The binder covers a mixed surface on its target, bacterial 50S ribosomal protein L7/L12: an exposed strand edge, a patch of aromatic and proline side chains, and a rim of polar and charged residues. It is a 92-residue minibinder that meets this surface with three strands and its first helix.

Target sequence: MSDDNLLQIQELIDSSMSSLKTASSLLREVTGISDSSKERLATKAGSLGMSAYSGGDAKVVEGIFDGQNMVDSLGQTYPIPANYASKSKLVEGDGMKLTITDEGKFIYKQIAPIERRTMIGVLIQEDGQYKVLAEGKAYRLLLASVTFYRAEVGDQVTIIVPKNGQAIWGSVEAVIPKHLAEAAAKASLDPDHPEKSSRFRSKKGEDGELSPKLD

Starting binder: SREMEELFRAFQELLRRLPGAAISLNLEEQPDDGPVFGIAVMAERNGRRQMMTQDVSRRNAEAFLRELRRRFGLTEEEFQRLRRALERLLRQ

Folding the sequences together gives this model.
Amino acid sequence: MSDDNLLQIQELIDSSMSSLKTASSLLREVTGISDSSKERLATKAGSLGMSAYSGGDAKVVEGIFDGQNMVDSLGQTYPIPANYASKSKLVEGDGMKLTITDEGKFIYKQIAPIERRTMIGVLIQEDGQYKVLAEGKAYRLLLASVTFYRAEVGDQVTIIVPKNGQAIWGSVEAVIPKHLAEAAAKASLDPDHPEKSSRFRSKKGEDGELSPKLD
Amino acid sequence: SREMEELFRAFQELLRRLPGAAISLNLEEQPDDGPVFGIAVMAERNGRRQMMTQDVSRRNAEAFLRELRRRFGLTEEEFQRLRRALERLLRQ
């Protein structure tokens, strides 16, 4: 009957999607393009028991921050505002919880921060994207972080990355303008120069656990 | 703030008519640019999930609204309501 035909159509769709997913994974493996990071994060979310559930007036989804968004155990992405991610200093790999209220409001919470380390590098621009070159690798930055710190190409930038494993994104912790970094280096070689003062454009991070709000 | 509540209410029509619609708004004051807000929006349109995140200020507000309209299929009424609410918020 028509219900059997609908089931057959659904099964064909599911099979086709599985085949495309496999082909995409193989293509990424052969070309060396690491767009499988979404699949790795979904697998990690699953292994951590991250789930989705409905409770009272809200739907709750848990997932992993991928540098821009949250990825759940099914590979679905959920948007995170860039200024929230920047101010909260979210790091690729952090565990996140998203609550969606009946009114359709997102509420984010970091629930499992990954172990972190810091790196110092130089701000560069490559193919229209801001990156920090540190320890021989270029890490992408959220544009919101560059704008907030008013960072310019050539500035010294401190970023936070996962302590272990590979990351594409760095979370900005501090920016030191190029001329101030150079002046500070020369002052450290001349102890008789007492008026030397450091003027860092350091932005506060005390609201790192801030929840997104309408206000 | 009152202006943020007005902007959220302007989004409520989109939230009612599109499946799975949800939004996050958060406001920051910038010394040189006045108010800047971060937005995350998602909704299902034509069977596909659409998402958008952006920091919005006076400088990019019109471009933001045009992209929002293109991606989520805003009606003219929704577009104008959001435009008015956004102008009130960013005038401060």

All structures and binding outcomes here are computed, and none comes from an assay. Each variant is built from and compared with the best design so far, the incumbent. Mutations are always in the binder, and target residues are identified as such.

## Variant 1: positions 24 and 53

Should we worry that tyrosine in place of Ser24 and leucine in place of Thr53 might hurt binding?

Prediction: Yes, binding should worsen. Ser24 sits against target Phe106 and Tyr108, and Thr53 against target Pro79. The variant has no reliable pose. Tyrosine may crowd the aromatic patch, but either mutation could be responsible.

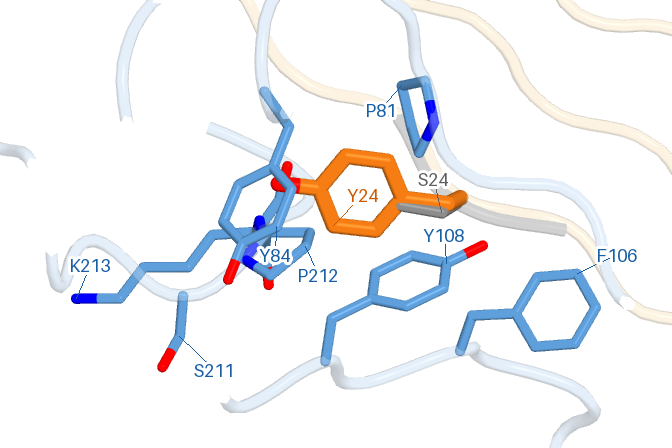
Tyrosine (orange) in place of Ser24 (gray), overlaid on the earlier pose, with target residues including Pro81, Phe106 and Tyr108 in blue. Dashes in these pictures mark polar contacts in a single prediction; some don't hold up in repeat predictions, and the text doesn't count them.

## Variant 2: positions 23 and 39

Does the binder bind better with tryptophan in place of Ile23 and aspartate in place of Ile39?

Prediction: No, worse. Ile23 pairs its backbone with target Gly104 and Phe106, while Ile39 only grazes target Pro81. The variant cannot be placed with confidence. Added bulk, or charge at a hydrophobic position, might disturb the binder's sheet.

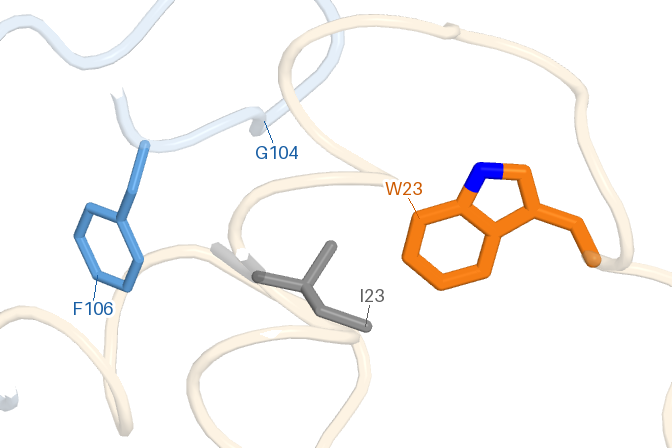
Tryptophan in place of Ile23, overlaid on the earlier pose beside target Gly104 and Phe106.

## Variant 3: position 23

What is the expected outcome of valine in place of Ile23?

Prediction: Probably unchanged binding. Valine, another branched residue suited to strands, keeps the backbone hydrogen bonds to target Gly104 and Phe106. Binder Phe8 gains contact with target Glu103 and Lys105, while binder Glu28 loses its salt bridge to target Lys87. The starting design remains the incumbent.

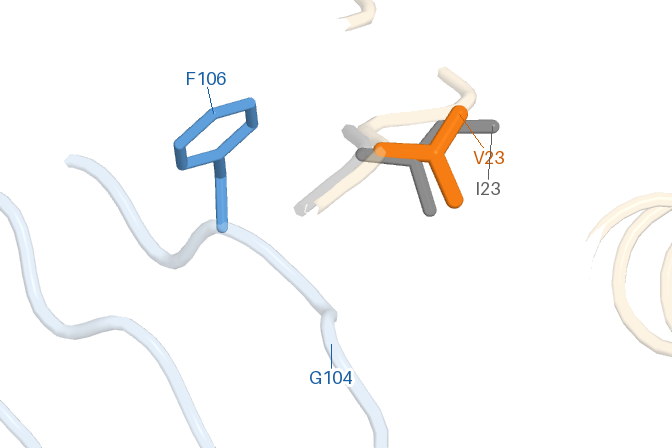
Valine in place of Ile23, beside target Gly104 and Phe106.

## Variant 4: position 24

Would glycine in place of Ser24 make the binder better?

Prediction: Probably, yes, by a wide margin. Serine rests on target Phe106 and Tyr108, whereas glycine hardly reaches them. Binder Asn26 now settles against target Asn83 and Tyr84, though some contact with target Leu214 is lost. Removing the side chain may let the strand seat more comfortably over the rings. Gly24 is carried forward.

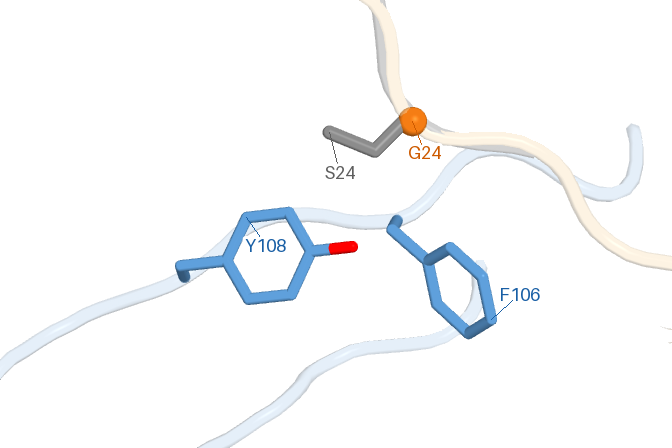
Glycine in place of Ser24, beside target Phe106 and Tyr108.

## Variant 5: positions 49 and 51

What do phenylalanines in place of Arg49 and Met51 do to affinity?

Prediction: They lower it. Both positions lose contact with target Tyr78, and the arginine's hydrogen bond to the backbone of target Thr77 disappears. Phe49 leans on target Gln76 instead. Two rigid rings close together may fit poorly here.

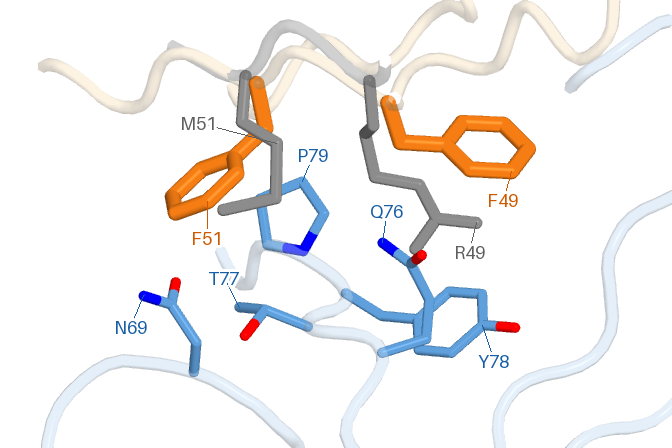
Phenylalanines in place of Arg49 and Met51, near target Gln76, Thr77, Tyr78 and Pro79.

## Variant 6: positions 22 and 30

What do proline in place of Ala22 and aspartate in place of Gln30 do to the strength of the complex?

Prediction: They weaken it greatly. Ala22 lies against target Gly104 and Phe106, while Gln30 just brushes target Thr147 and Phe148. No dependable pose emerges. Proline restricts the backbone and could distort the neighbouring strand pairing, though its effect is not isolated.

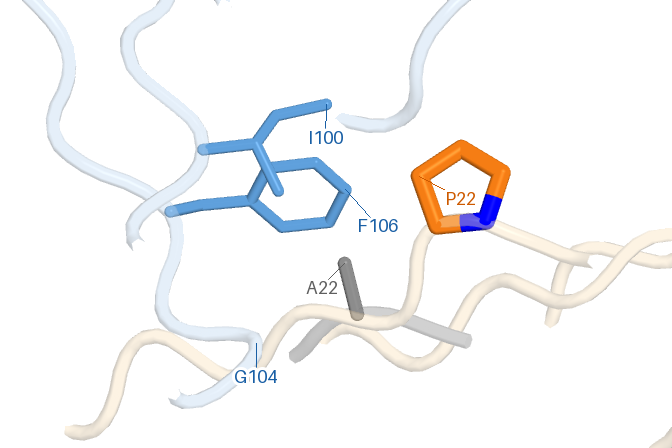
Proline in place of Ala22, overlaid on the earlier pose near target Ile100, Gly104 and Phe106.

## Variant 7: positions 24 and 33

Is there reason to fear asparagine in place of Gly24 and serine in place of Asp33?

Prediction: Yes, binding is expected to be far worse. Asn24 presses on target Pro81, Phe106 and Tyr108 and even hydrogen-bonds to that phenylalanine's backbone. But binder Asn26 loses its packing on target Asn83 and Tyr84, and Ser33 gives up a salt bridge to target Arg150. A side chain at 24 may gain local contacts at the expense of the wider fit.

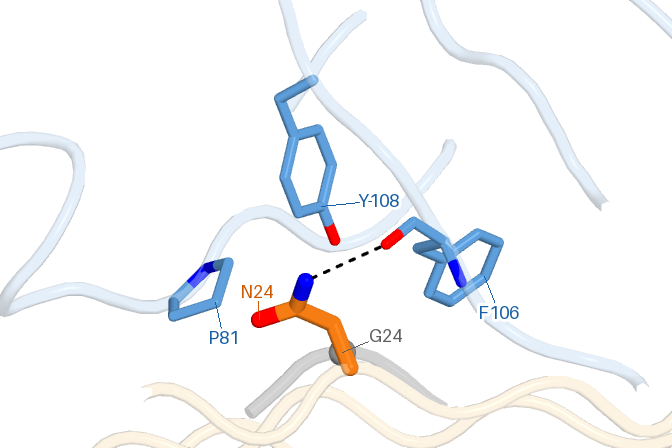
Asparagine in place of Gly24, beside target Pro81, Phe106 and Tyr108.

## Variant 8: positions 15 and 23

Is binding better with arginine in place of Leu15 and valine in place of Ile23?

Prediction: Yes, better. Leu15 touches target Gly104, whereas arginine hydrogen-bonds to the backbone of target Asp102 and lies against target Glu103. Val23 preserves the strand pairing. Since valine alone made little difference earlier, arginine is the likelier cause, perhaps because its long, positive side chain suits this acidic loop. Both mutations are kept.

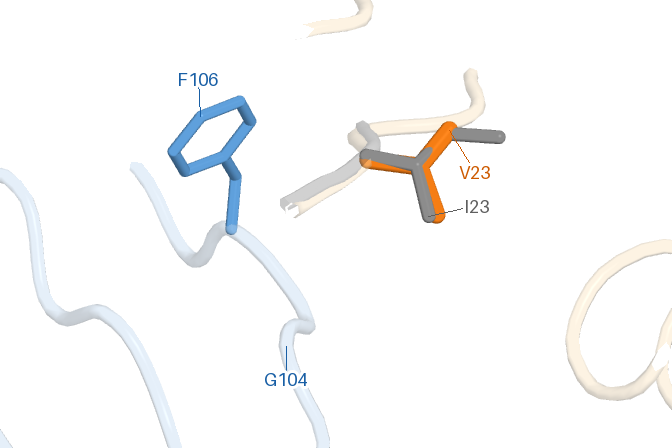
Valine in place of Ile23, with target Gly104 and Phe106.

## Variant 9: positions 12 and 15

What should we expect from leucine in place of Gln12 and glutamate in place of Arg15?

Prediction: Probably much diminished binding. Gln12 and Arg15 hydrogen-bond to the target backbone at Glu103 and Asp102, respectively. Neither new side chain can donate such a bond, and glutamate may be repelled by the acidic loop. Without a trustworthy pose, this remains an inference.

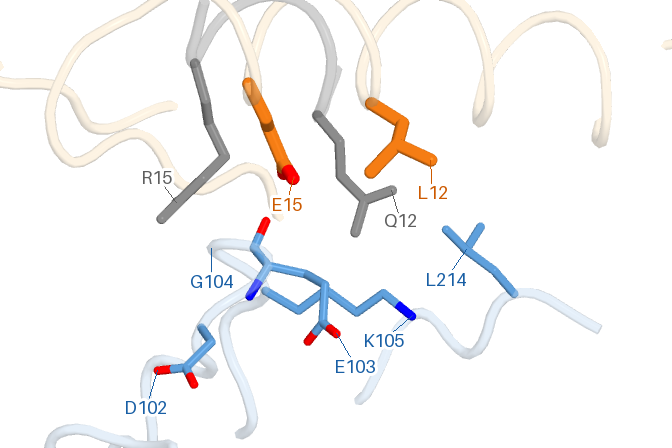
Leucine in place of Gln12 and glutamate in place of Arg15, near target Asp102 through Lys105.

## Variant 10: positions 26 and 37

Would histidine in place of Asn26 and valine in place of Phe37 improve the binder?

Prediction: Probably, yes. His26 keeps the backbone hydrogen bond to target Asn83 and the packing on target Asn83 and Tyr84, but loses the side-chain hydrogen bond. Position 37 only skims target Asn83 either way. Elsewhere, binder Asp55 gains a hydrogen bond to that asparagine's backbone, and binder Pro31 meets target Arg150. The benefit may be indirect, and neither mutation can be credited alone. Both join the incumbent.

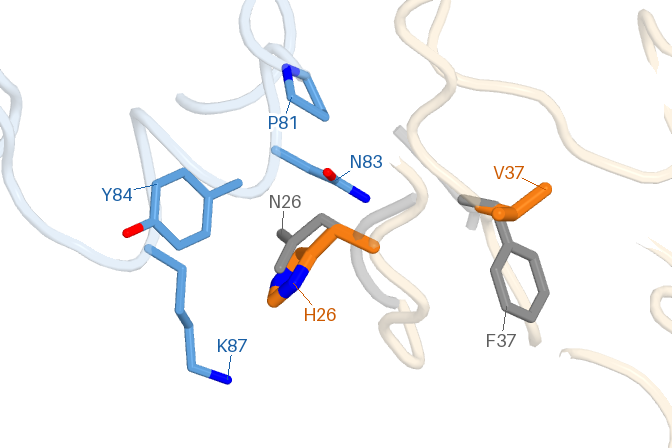
Histidine in place of Asn26 and valine in place of Phe37, near target Pro81, Asn83, Tyr84 and Lys87.

## Variant 11: positions 21 and 49

How do serine in place of Ala21 and valine in place of Arg49 affect affinity?

Prediction: Affinity holds about steady. Position 21 stays on the fringe of target Gly104. Val49 gives up hydrogen bonds to target Gln76 and Thr77 and contact with target Tyr78, while binder Met42 picks up target Gln76. The arginine's contacts appear dispensable. The incumbent stays.

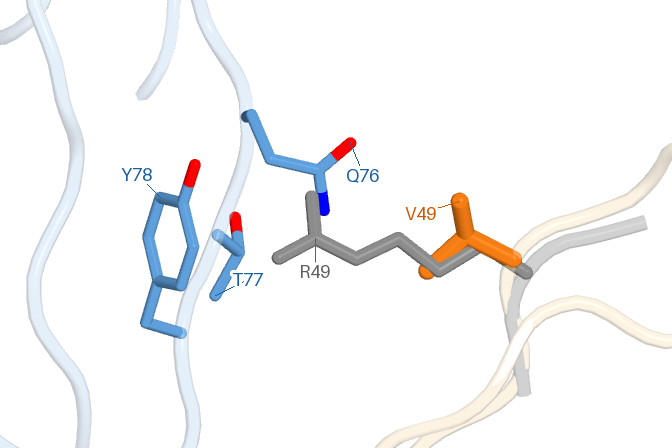
Valine in place of Arg49, near target Gln76, Thr77 and Tyr78.

## Variant 12: positions 29 and 32

What happens to the strength of the complex with alanine in place of Glu29 and leucine in place of Asp32?

Prediction: Nothing notable. Glu29 has only a glancing contact with target Phe148 to lose. Leu32 still touches target Arg150 but cannot form aspartate's salt bridge, suggesting that this charge pair adds little. Neither mutation is kept.

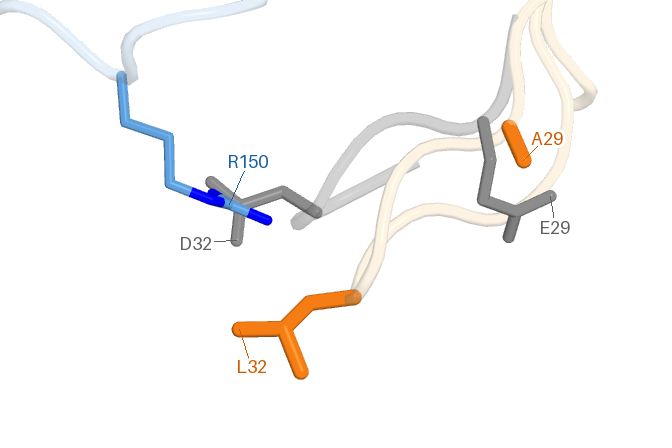
Alanine in place of Glu29 and leucine in place of Asp32, with target Arg150.

## Variant 13: positions 33 and 51

Should we worry about leucine in place of Asp33 and phenylalanine in place of Met51?

Prediction: No, they seem to leave binding alone. In this incumbent Asp33 merely grazes target Thr147, and leucine finds no steady partner. Phe51 covers target Thr77 and Pro79 as methionine does, hinting that variant 5 suffered from Phe49 or from the combination. The incumbent stands.

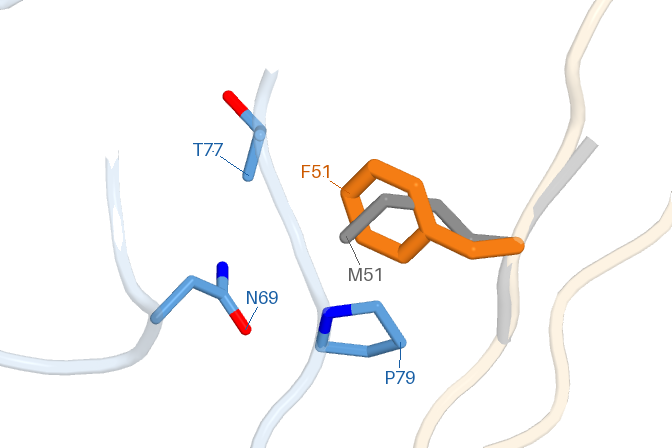
Phenylalanine in place of Met51, near target Asn69, Thr77 and Pro79.

## Variant 14: positions 8 and 51

Does the binder do better with tryptophan in place of Phe8 and histidine in place of Met51?

Prediction: No, about the same. Trp8 keeps target Lys105 but loses target Glu103 and Gly104, and His51 keeps target Pro79 but loses target Thr77. These thinner contacts do not explain the unchanged outcome. Neither mutation is carried forward.

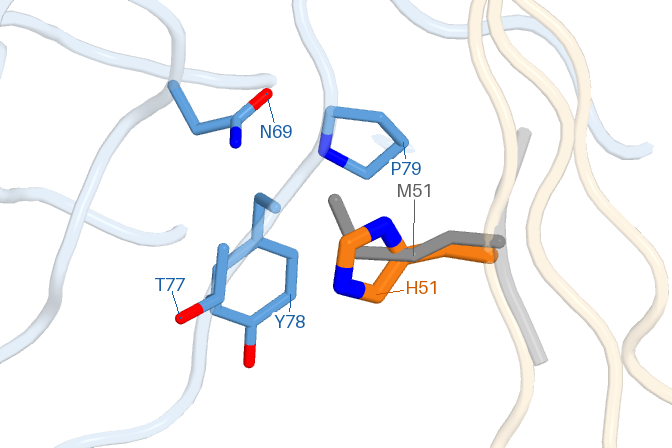
Histidine in place of Met51, near target Asn69, Thr77, Tyr78 and Pro79.

## Variant 15: positions 26 and 36

What is the expected outcome of asparagine in place of His26 and isoleucine in place of Val36?

Prediction: Probably unchanged binding. Asn26 regains its side-chain hydrogen bond to target Asn83, which position 36 scarcely reaches either way. Histidine therefore looks inessential, pointing tentatively to Val37 for the gain in variant 10. The incumbent is retained.

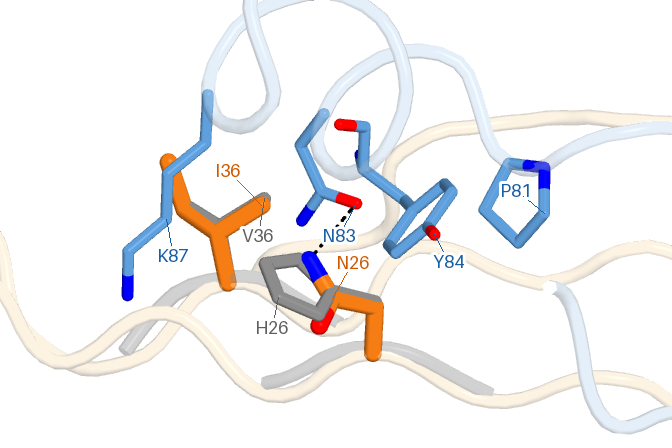
Asparagine in place of His26 and isoleucine in place of Val36, near target Pro81, Asn83, Tyr84 and Lys87.

## Variant 16: positions 53 and 55

Would arginine in place of Thr53 and threonine in place of Asp55 make a better binder?

Prediction: Probably not; it looks unchanged. Where Thr53 makes only light contact, arginine hydrogen-bonds to target Gln68 and rests on target Ile80 and Pro81. Thr55, however, loses the hydrogen bond to the backbone of target Asn83. Gain and loss may cancel, and neither mutation is kept.

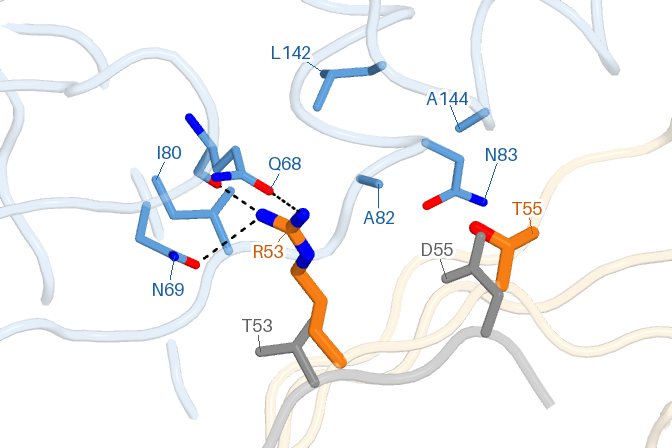
Arginine in place of Thr53 and threonine in place of Asp55, near target Gln68, Ile80, Ala82 and Asn83.

## What this target wants

The best design overall is variant 10, predicted to bind far better than the start. It carries Arg15, Val23, Gly24, His26 and Val37.

Final binder: SREMEELFRAFQELRRRLPGAAVGLHLEEQPDDGPVVGIAVMAERNGRRQMMTQDVSRRNAEAFLRELRRRFGLTEEEFQRLRRALERLLRQ

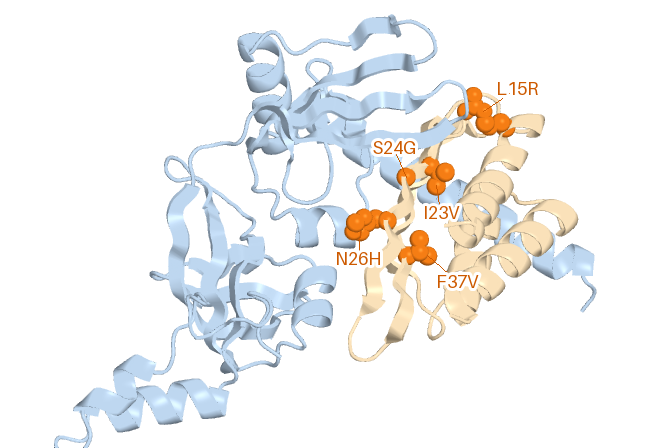
The final complex, with the target in pale blue, the binder in pale orange and side chains that differ from the start as orange spheres.

The predictions favor a binder strand paired with the target backbone at Gly104 and Phe106. On that strand they favor alanine at 22, isoleucine or valine at 23 and, most clearly, glycine at 24, facing the target's aromatic rings. Either histidine or asparagine at 26 serves against target Asn83 and Tyr84, and the smaller valine may be preferable to phenylalanine at 37.

On the binder's helix, the predictions favor hydrogen-bond donors, Gln12 and especially Arg15, facing the target's acidic loop at Asp102 and Glu103. The binder's nonpolar Ala40, Met42 and Met51 cover the patch around target Pro79, although 40 and 42 are untested. Binder positions 8, 32, 49, 51, 53 and 55 all tolerate some change.

The mutations to avoid, with the caveat that each comes paired with another, are large side chains at 24, proline at 22, tryptophan at 23, aspartate at 39, glutamate at 15, and phenylalanines at both 49 and 51. In these models, a strand with room to sit against the target seems to matter more than extra side-chain contacts.